User: The problem here is a mixed surface. The target, a response regulator receiver protein from Sediminispirochaeta, offers a greasy patch (V38, Y42, M68, F72), a stretch of very small residues (G35, A36, A39), polar S33 and S67, and an acid, D64. A binder has to satisfy all of these at once. Mine is a nanobody, and I number both chains straight through from their first residue, not by an antibody scheme.
Target sequence: MQTFILVEPNELFRLGLTLLFRSVGCEVFPVSSGGAAVALMYSREFYDGILMNSNLRTGVNAADAVSMIRSFSQVPILLFDATFHVRPYDSFCCESMPF
Starting nanobody sequence: QVQLQESGGGLVQAGGSLRLSCAASGRTFSIVAMGWFRQAPGKEREFVAAIWRRINFTKYVDSVKGRFTISRDNSKNTVYLEMNSLKPEDTAVYYCGALLNLELDFTRPEYINYWGQGTQVTVSS

Computed backbone of the complex, before any changes:
């Protein structure tokens, strides 16, 4: 079972994506901010990846959130926007996502 | 429940250097980030630099990048601001701030939970 953190500020979109990924057998940990994603990773739980909206409207922006995560983890990070334009942030994120 | 004490301010000539310190006491375990704001007379308090306590992440306002360096000594619950190549426009009261919530942006002064009393930095031409 693959396990992801989903960072999506929009409540309805966050719920929809969560239900979609769970319906295909993924474990999803949805959060509304980059800081909350950092807090989840600080618990030392293993995650296969992070899915992050490239436009984080509250808290730190997406670039800062990625920098915070990279200060202690090499977890794959995929950035997406409202049009589902998915971009890997670094060279270690090579797997296709189902959406 | 958290007290912040700044030190190291003073008068310095343009091009000079100063090192500010901010020591935290009280319930310091809850602090997630510390840093510096500054306020010139008649202006709003503006973000300068921040360092997160448990991760290697720092942030600076663009006007000080390359000149100022923020660092921490966790054993002393203290953060430092090394200010080099000082300019007259750096003249301000510098305030230490502490943030308790990782979900909030340190650069917004309304999110800061605790403030120090401030230390004056004056840069003469």
């Amino acid at each position: 079972m693959q396990t992801f953190i989903l960072v999506e500020p929009n409540e309805l979109f966050r719920l929809g994506l969560t239900l979609l990924f769970r319906s295909v057998g993924c474990e999803v940990f949805p959060v509304s901010s980059g800081g909350a994603a950092v807090a989840l990773m600080y618990s030392r739980e293993f995650y296969d990846g992070i899915l992050m909206n490239s436009n984080l409207r509250t808290g730190v922006n997406a670039a800062d959130a990625v920098s915070m995560i990279r200060s202690f983890s090499q977890v794959p990070i995929l950035l997406f926007d409202a049009t589902f334009h998915v971009r890997p942030y670094d060279s270690f994120c090579c797997e296709s996502m189902p959406f | 429940q958290v007290q912040l004490q700044e030190s190291g301010g003073g008068l310095v000539q343009a091009g000079g250097s100063l090192r500010l310190s901010c020591a935290a006491s009280g319930r310091t375990f809850s602090i997630v980030a510390m840093g510096w704001f500054r306020q010139a007379p008649g202006k709003e308090r503006e973000f300068v630099a921040a360092i997160w306590r448990r991760i290697n992440f720092t942030k600076y306002v663009d006007s000080v990048k390359g000149r100022f360096t923020i660092s921490r000594d966790n054993s002393k619950n203290t953060v430092y601001l090394e200010m080099n190549s000082l300019k007259p426009e750096d003249t301000a009261v510098y305030y230490c701030g502490a943030l308790l919530n990782l979900e909030l942006d340190f650069t917004r002064p309304e999110y800061i939970n605790y403030w120090g009393q401030g230390t004056q930095v004056t840069v003469s031409s």
How does this parent meet the site?

Reply: With two loops. In CDR2, W52, I55 and F57 cover the greasy patch, R54 lies against the target's Y42, and K59 forms a salt bridge with the target's D64. In CDR3, L102 sits over G35, V38 and A39, E103 touches A36, and D105 rests on G59. Every structure here is a computed model, and every gain, loss or lack of change is likewise a computational estimate, not a measurement.

User: Take a candidate with W52D, N56K and F57Y in CDR2 and L102Y in CDR3. How does it compare?

Reply: Predicted binding is far weaker, so the parent stays. The model finds no dependable placement for the changed loops, so their new contacts can't be read. In the parent, W52 rests on the target's M68, F57 covers D64, S67 and M68, and N56 only grazes S71. A likely contributor is W52D, which puts a charged side chain where a greasy one met M68, but four replacements arrive together and none can be singled out.

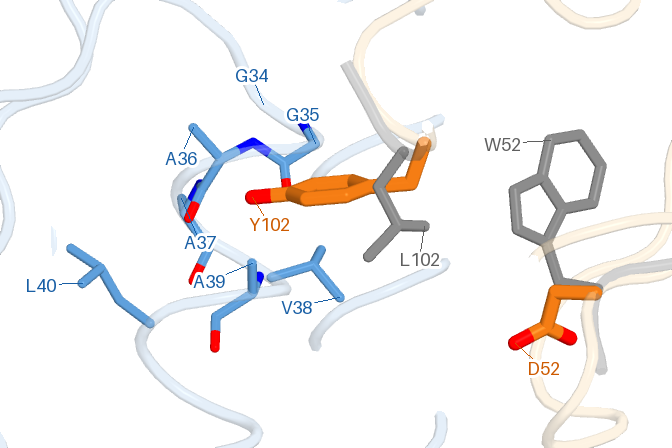
W52D and L102Y, with the new side chains in orange laid onto the parent's pose, the old ones in gray, and target residues including G35, V38 and A39 in blue. Each close-up shows one of several predicted models, with close polar atoms joined by dashes; the text counts only contacts that most of the models share.

User: What about R54K alone, in CDR2?

Reply: It is computed to be neutral, about level with the parent, which is kept. K54 still lies against the target's Y42, though the backbone hydrogen bond that R54 makes to Y42 is gone, as is E103's contact with A36. Both side chains are long and positively charged, which probably explains why so little changes.

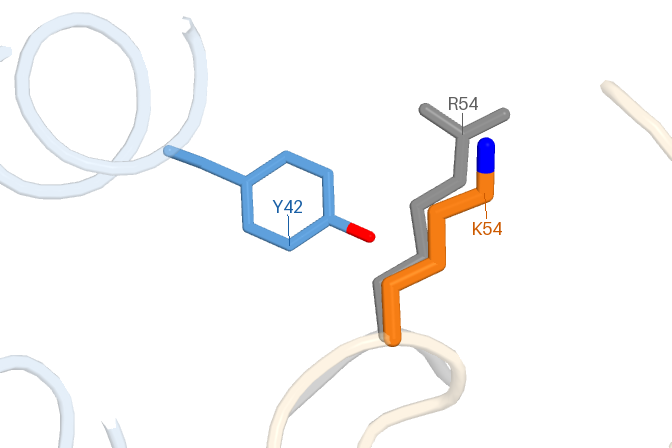
R54K beside the target's Y42.

User: Next, R54I and K59D in CDR2 with L104I and D105L in CDR3?

Reply: This candidate is expected to be a much weaker binder, and the parent stands. Its interface can't be modelled with confidence. The parent's K59 pairs with the target's D64, R54 lies on Y42, D105 rests on G59, and L104 is only marginally in touch with G59. K59D probably hurts, since it sets one negative charge against another, yet the other three replacements may share the blame.

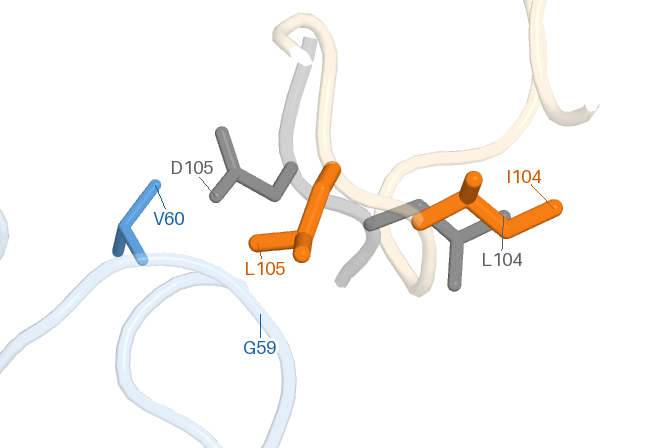
L104I and D105L laid onto the parent's pose, near the target's G59 and V60.

User: And L102V by itself, a slightly smaller greasy side chain in CDR3?

Reply: Predicted binding is stronger, and V102 enters the parent. The replacement gives up direct contact with the target's V38 and A39 and keeps G35. Its neighbors shift too: I55 now reaches V38, while E103 trades A36 for a hydrogen bond to S33. The smaller side chain may simply fit more easily beside such small target residues. As the only replacement, it accounts for the whole predicted gain.

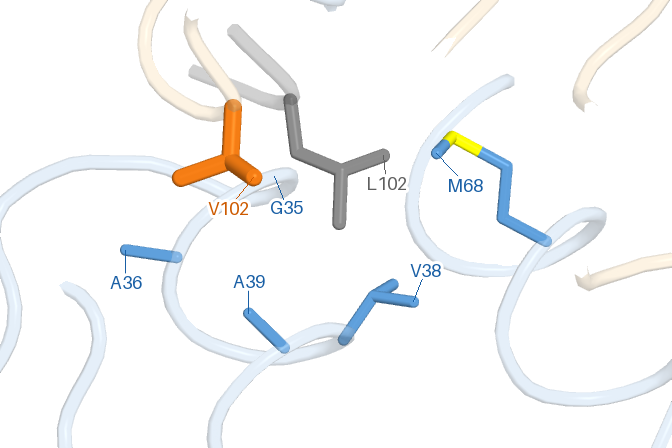
L102V with the target's G35, A36, V38, A39 and M68.

User: Now a candidate with I55P in CDR2 and V102L, E103R and Y111D in CDR3?

Reply: It is computed to be highly unfavorable; the parent keeps V102 and the rest. No trustworthy pose emerges. Before the change, I55 covers the target's V38, M68 and F72, V102 touches G35, and E103 hydrogen-bonds to S33, while Y111 has no lasting contact. Proline stiffens the backbone and could disturb CDR2, but with four replacements that remains a guess.

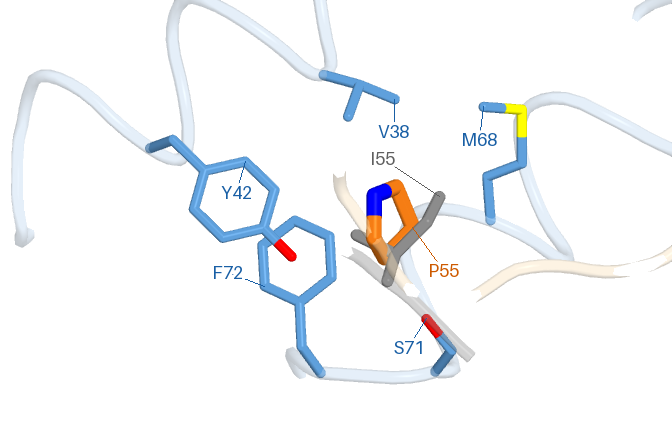
I55P near the target's V38, Y42, M68 and F72.

User: W52V and I55Y in CDR2, with V102S and D105T in CDR3?

Reply: A large predicted loss, so the parent is unchanged. The modelled interface is too uncertain to show what the new side chains do. In the parent, W52 rests on the target's M68, I55 covers V38, M68 and F72, V102 meets G35, and D105 lies against G59 and V60. Swapping W52 for the much smaller V52 likely gives up greasy surface, though the candidate can't say which replacement matters most.

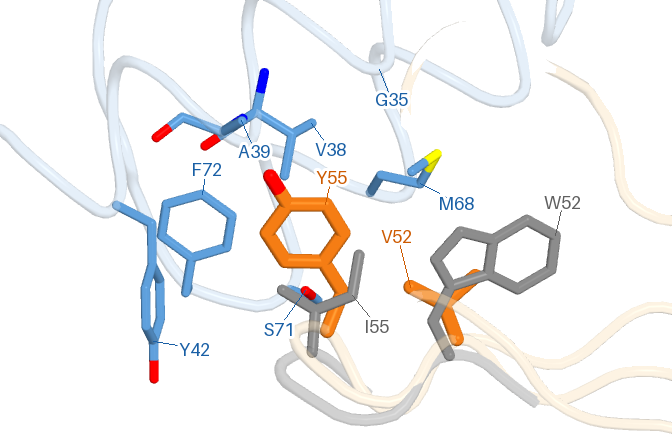
W52V and I55Y laid onto the parent's pose, with target residues including V38, M68 and F72.

User: K59E in CDR2 together with L104I in CDR3?

Reply: Predicted binding is much weaker, and the parent holds its place. Again the pose is unreliable. K59 gives the parent its salt bridge to the target's D64; E59 would bring a negative charge to a negative partner, which is the probable trouble. L104 only brushes G59, but since L104I comes along, the loss isn't strictly assigned.

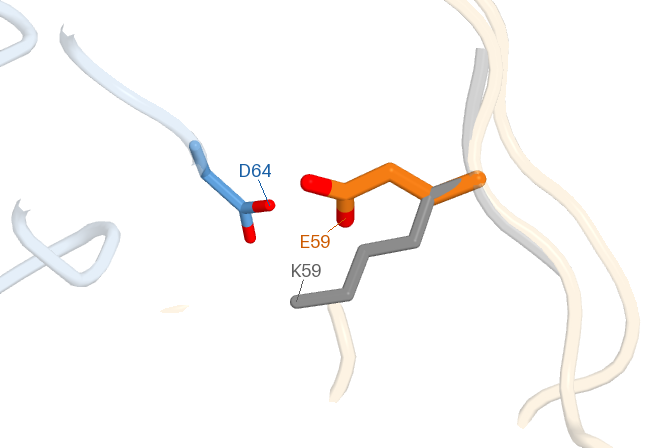
K59E laid onto the parent's pose, beside the target's D64.

User: E103G and Y111D, both in CDR3?

Reply: This candidate is expected to be a stronger binder, and both replacements are carried forward. That is not obvious from the contacts: E103's hydrogen bond to the target's S33 disappears, and G103 has only light contact with S33, T58 and G59. V102, however, now also reaches A36, perhaps because glycine leaves more room. D111, like Y111, has no steady contact, so its share of the gain is unknown.

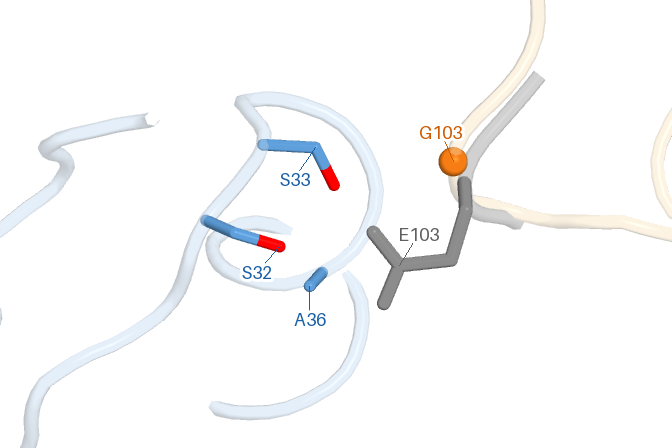
E103G with the target's S32, S33 and A36.

User: I55P alone, then, on this newer parent?

Reply: It is computed to be far worse, and I55 remains. Here the loss belongs to one replacement. I55 covers the target's V38, Y42, M68 and F72 in the parent, whereas the model can't place P55 with confidence. Proline is smaller and more rigid than isoleucine, so it may cost both greasy contact and a comfortable loop shape in this setting.

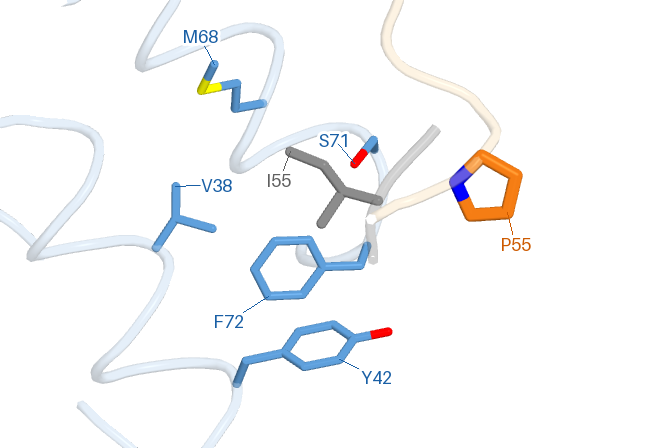
I55P laid onto the parent's pose, among the target's V38, Y42, M68 and F72.

User: What if I55P comes with R53L in CDR2 and G103D and N113D in CDR3?

Reply: Predicted binding is stronger, and all four replacements join the parent. P55 now has a confident pose, keeping the target's Y42, M68 and F72 but losing V38. D103 sits against S33 and hydrogen-bonds to it, a sensible match of polar groups. W52 gains V60, while R54 loses its backbone hydrogen bond to Y42. Neither L53 nor D113 makes a steady contact. Proline's effect evidently depends on its company, but which partner makes it tolerable is unresolved.

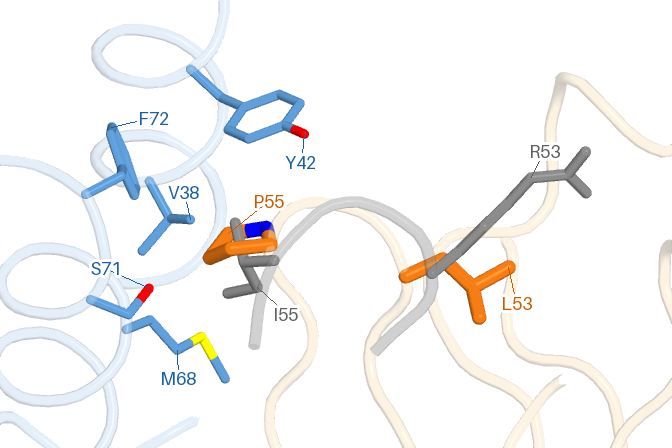
R53L and I55P near the target's V38, Y42, M68 and F72.

User: R54K and F57Q in CDR2, with D103E and D105E in CDR3?

Reply: A large predicted loss; the parent stays as it is. The model doesn't settle on an interface. What is at stake is R54 on the target's Y42, F57 over D64, S67 and M68, D103 bonded to S33, and D105 against G59 and V60. F57Q removes an aromatic ring from a partly greasy contact, a plausible cause, but the two longer acids could matter as well.

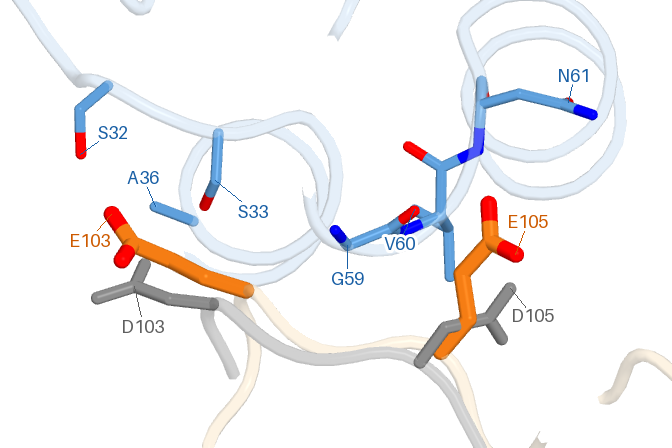
D103E and D105E laid onto the parent's pose, near the target's S33, G59 and V60.

User: F57L in CDR2 with D103W in CDR3?

Reply: This one is expected to be a far weaker binder, so F57 and D103 are retained. Its pose can't be trusted either. F57 spans the target's D64, S67 and M68, and D103 hydrogen-bonds to S33. W103 would replace a small acid with a bulky aromatic beside that serine, probably a poor exchange, while L57 gives up a ring. The pair can't be separated.

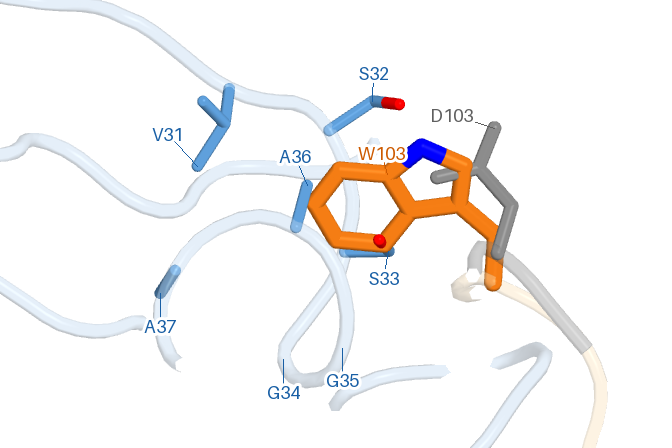
D103W laid onto the parent's pose, with target residues including S33, G35 and A36.

User: F57W in CDR2 and D105N in CDR3?

Reply: The pair is computed to be favorable, and both enter the parent. W57 keeps the target's D64, S67 and M68 and adds a hydrogen bond to S67. N105 still rests on G59 and V60 and now hydrogen-bonds to the backbone of G59. P55 loses M68 in exchange. Tryptophan offers both a broad greasy surface and a polar N–H, which suits this mixed spot, though the two replacements share the credit.

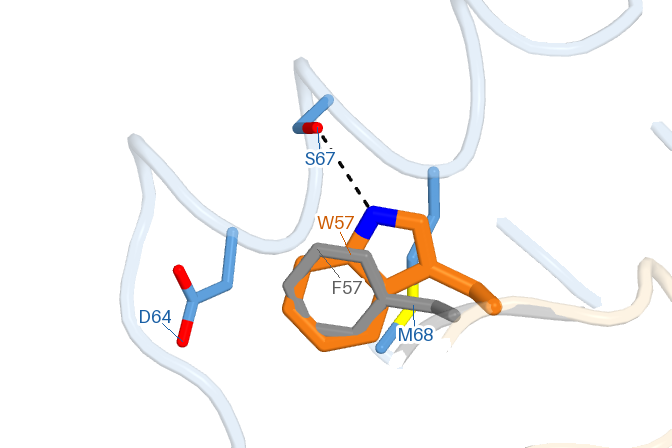
F57W with the target's D64, S67 and M68.

User: V102L and T107S, both in CDR3?

Reply: Predicted binding is weaker, so V102 and T107 stay. The contacts don't show why: L102 touches the target's G35 and A36 just as V102 does, and position 107 has no steady contact with either side chain. Leucine's extra bulk beside small residues may be a strain, but T107S can't be excluded.

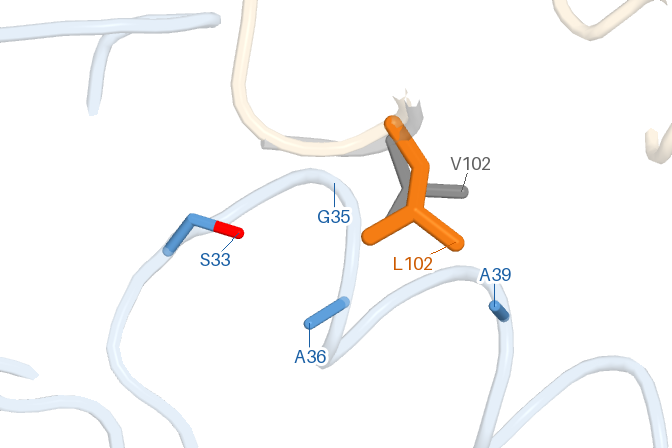
V102L with the target's S33, G35, A36 and A39.

User: W57Y in CDR2 with L104D in CDR3?

Reply: A predicted loss, and the parent keeps W57 and L104. On paper the contacts look no poorer. Y57 still covers the target's D64, S67 and M68, swapping the hydrogen bond to S67 for one to D64; P55 regains M68, and K59 lies closer on D64. D104, like L104, barely meets G59 and V60. Tyrosine's smaller ring system may count against it, but the contacts leave the result largely unexplained.

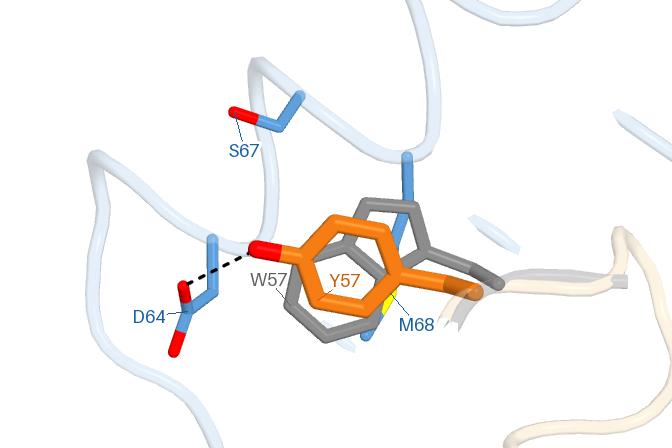
W57Y with the target's D64, S67 and M68.

User: K59Y alone, in CDR2?

Reply: It is computed to be strongly unfavorable, and K59 stays. The parent's K59 holds a salt bridge with the target's D64; Y59 has no positive charge to replace it, and the model finds no reliable pose. With nothing else changed, the loss comes from this position.

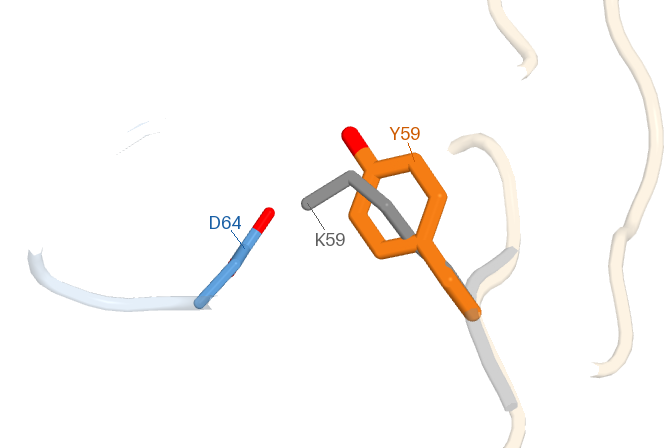
K59Y laid onto the parent's pose, beside the target's D64.

User: Which design ends up best, and what does it carry?

Reply: The parent that holds W57 and N105. It differs from the start by R53L, I55P, F57W, L102V, E103D, D105N, Y111D and N113D, and is expected to be a much stronger binder than the start. Whether it binds in reality is unknown.
Best design: QVQLQESGGGLVQAGGSLRLSCAASGRTFSIVAMGWFRQAPGKEREFVAAIWLRPNWTKYVDSVKGRFTISRDNSKNTVYLEMNSLKPEDTAVYYCGALLNVDLNFTRPEDIDYWGQGTQVTVSS

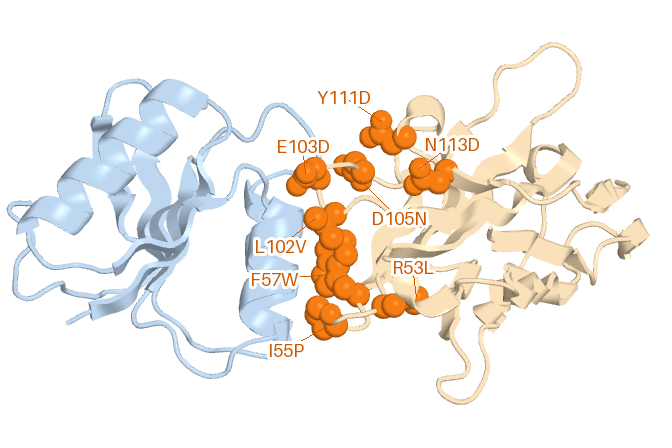
The whole complex, with the target in pale blue, the nanobody in pale orange, and the side chains that differ from the start as orange spheres.

User: So what does this target want from a binder?

Reply: The predictions favor a positive charge at 59, facing the target's D64. Lysine is the one to keep: tyrosine alone fails there, and both acids appear only in failing candidates.

At 57, over D64, S67 and M68, they favor a large aromatic, with tryptophan in the best design. Glutamine, leucine and tyrosine all occur in losing candidates, though never alone. W52, on M68 and V60, is also worth keeping, since aspartate and valine there appear only in failures.

At 102, beside G35 and A36, a compact greasy valine is favored. Its gain over leucine is isolated once; serine and tyrosine fare badly only in company. At 103, a short acid suits S33, and at 105, asparagine suits G59, but both arrive with other replacements. Bulky or longer side chains at 103 look risky.

Position 54 accepts arginine or lysine against Y42. Position 55 needs caution: proline fails alone, yet belongs to the best design once its partners are present. The changes at 53, 111 and 113 touch nothing steadily, so their value remains open.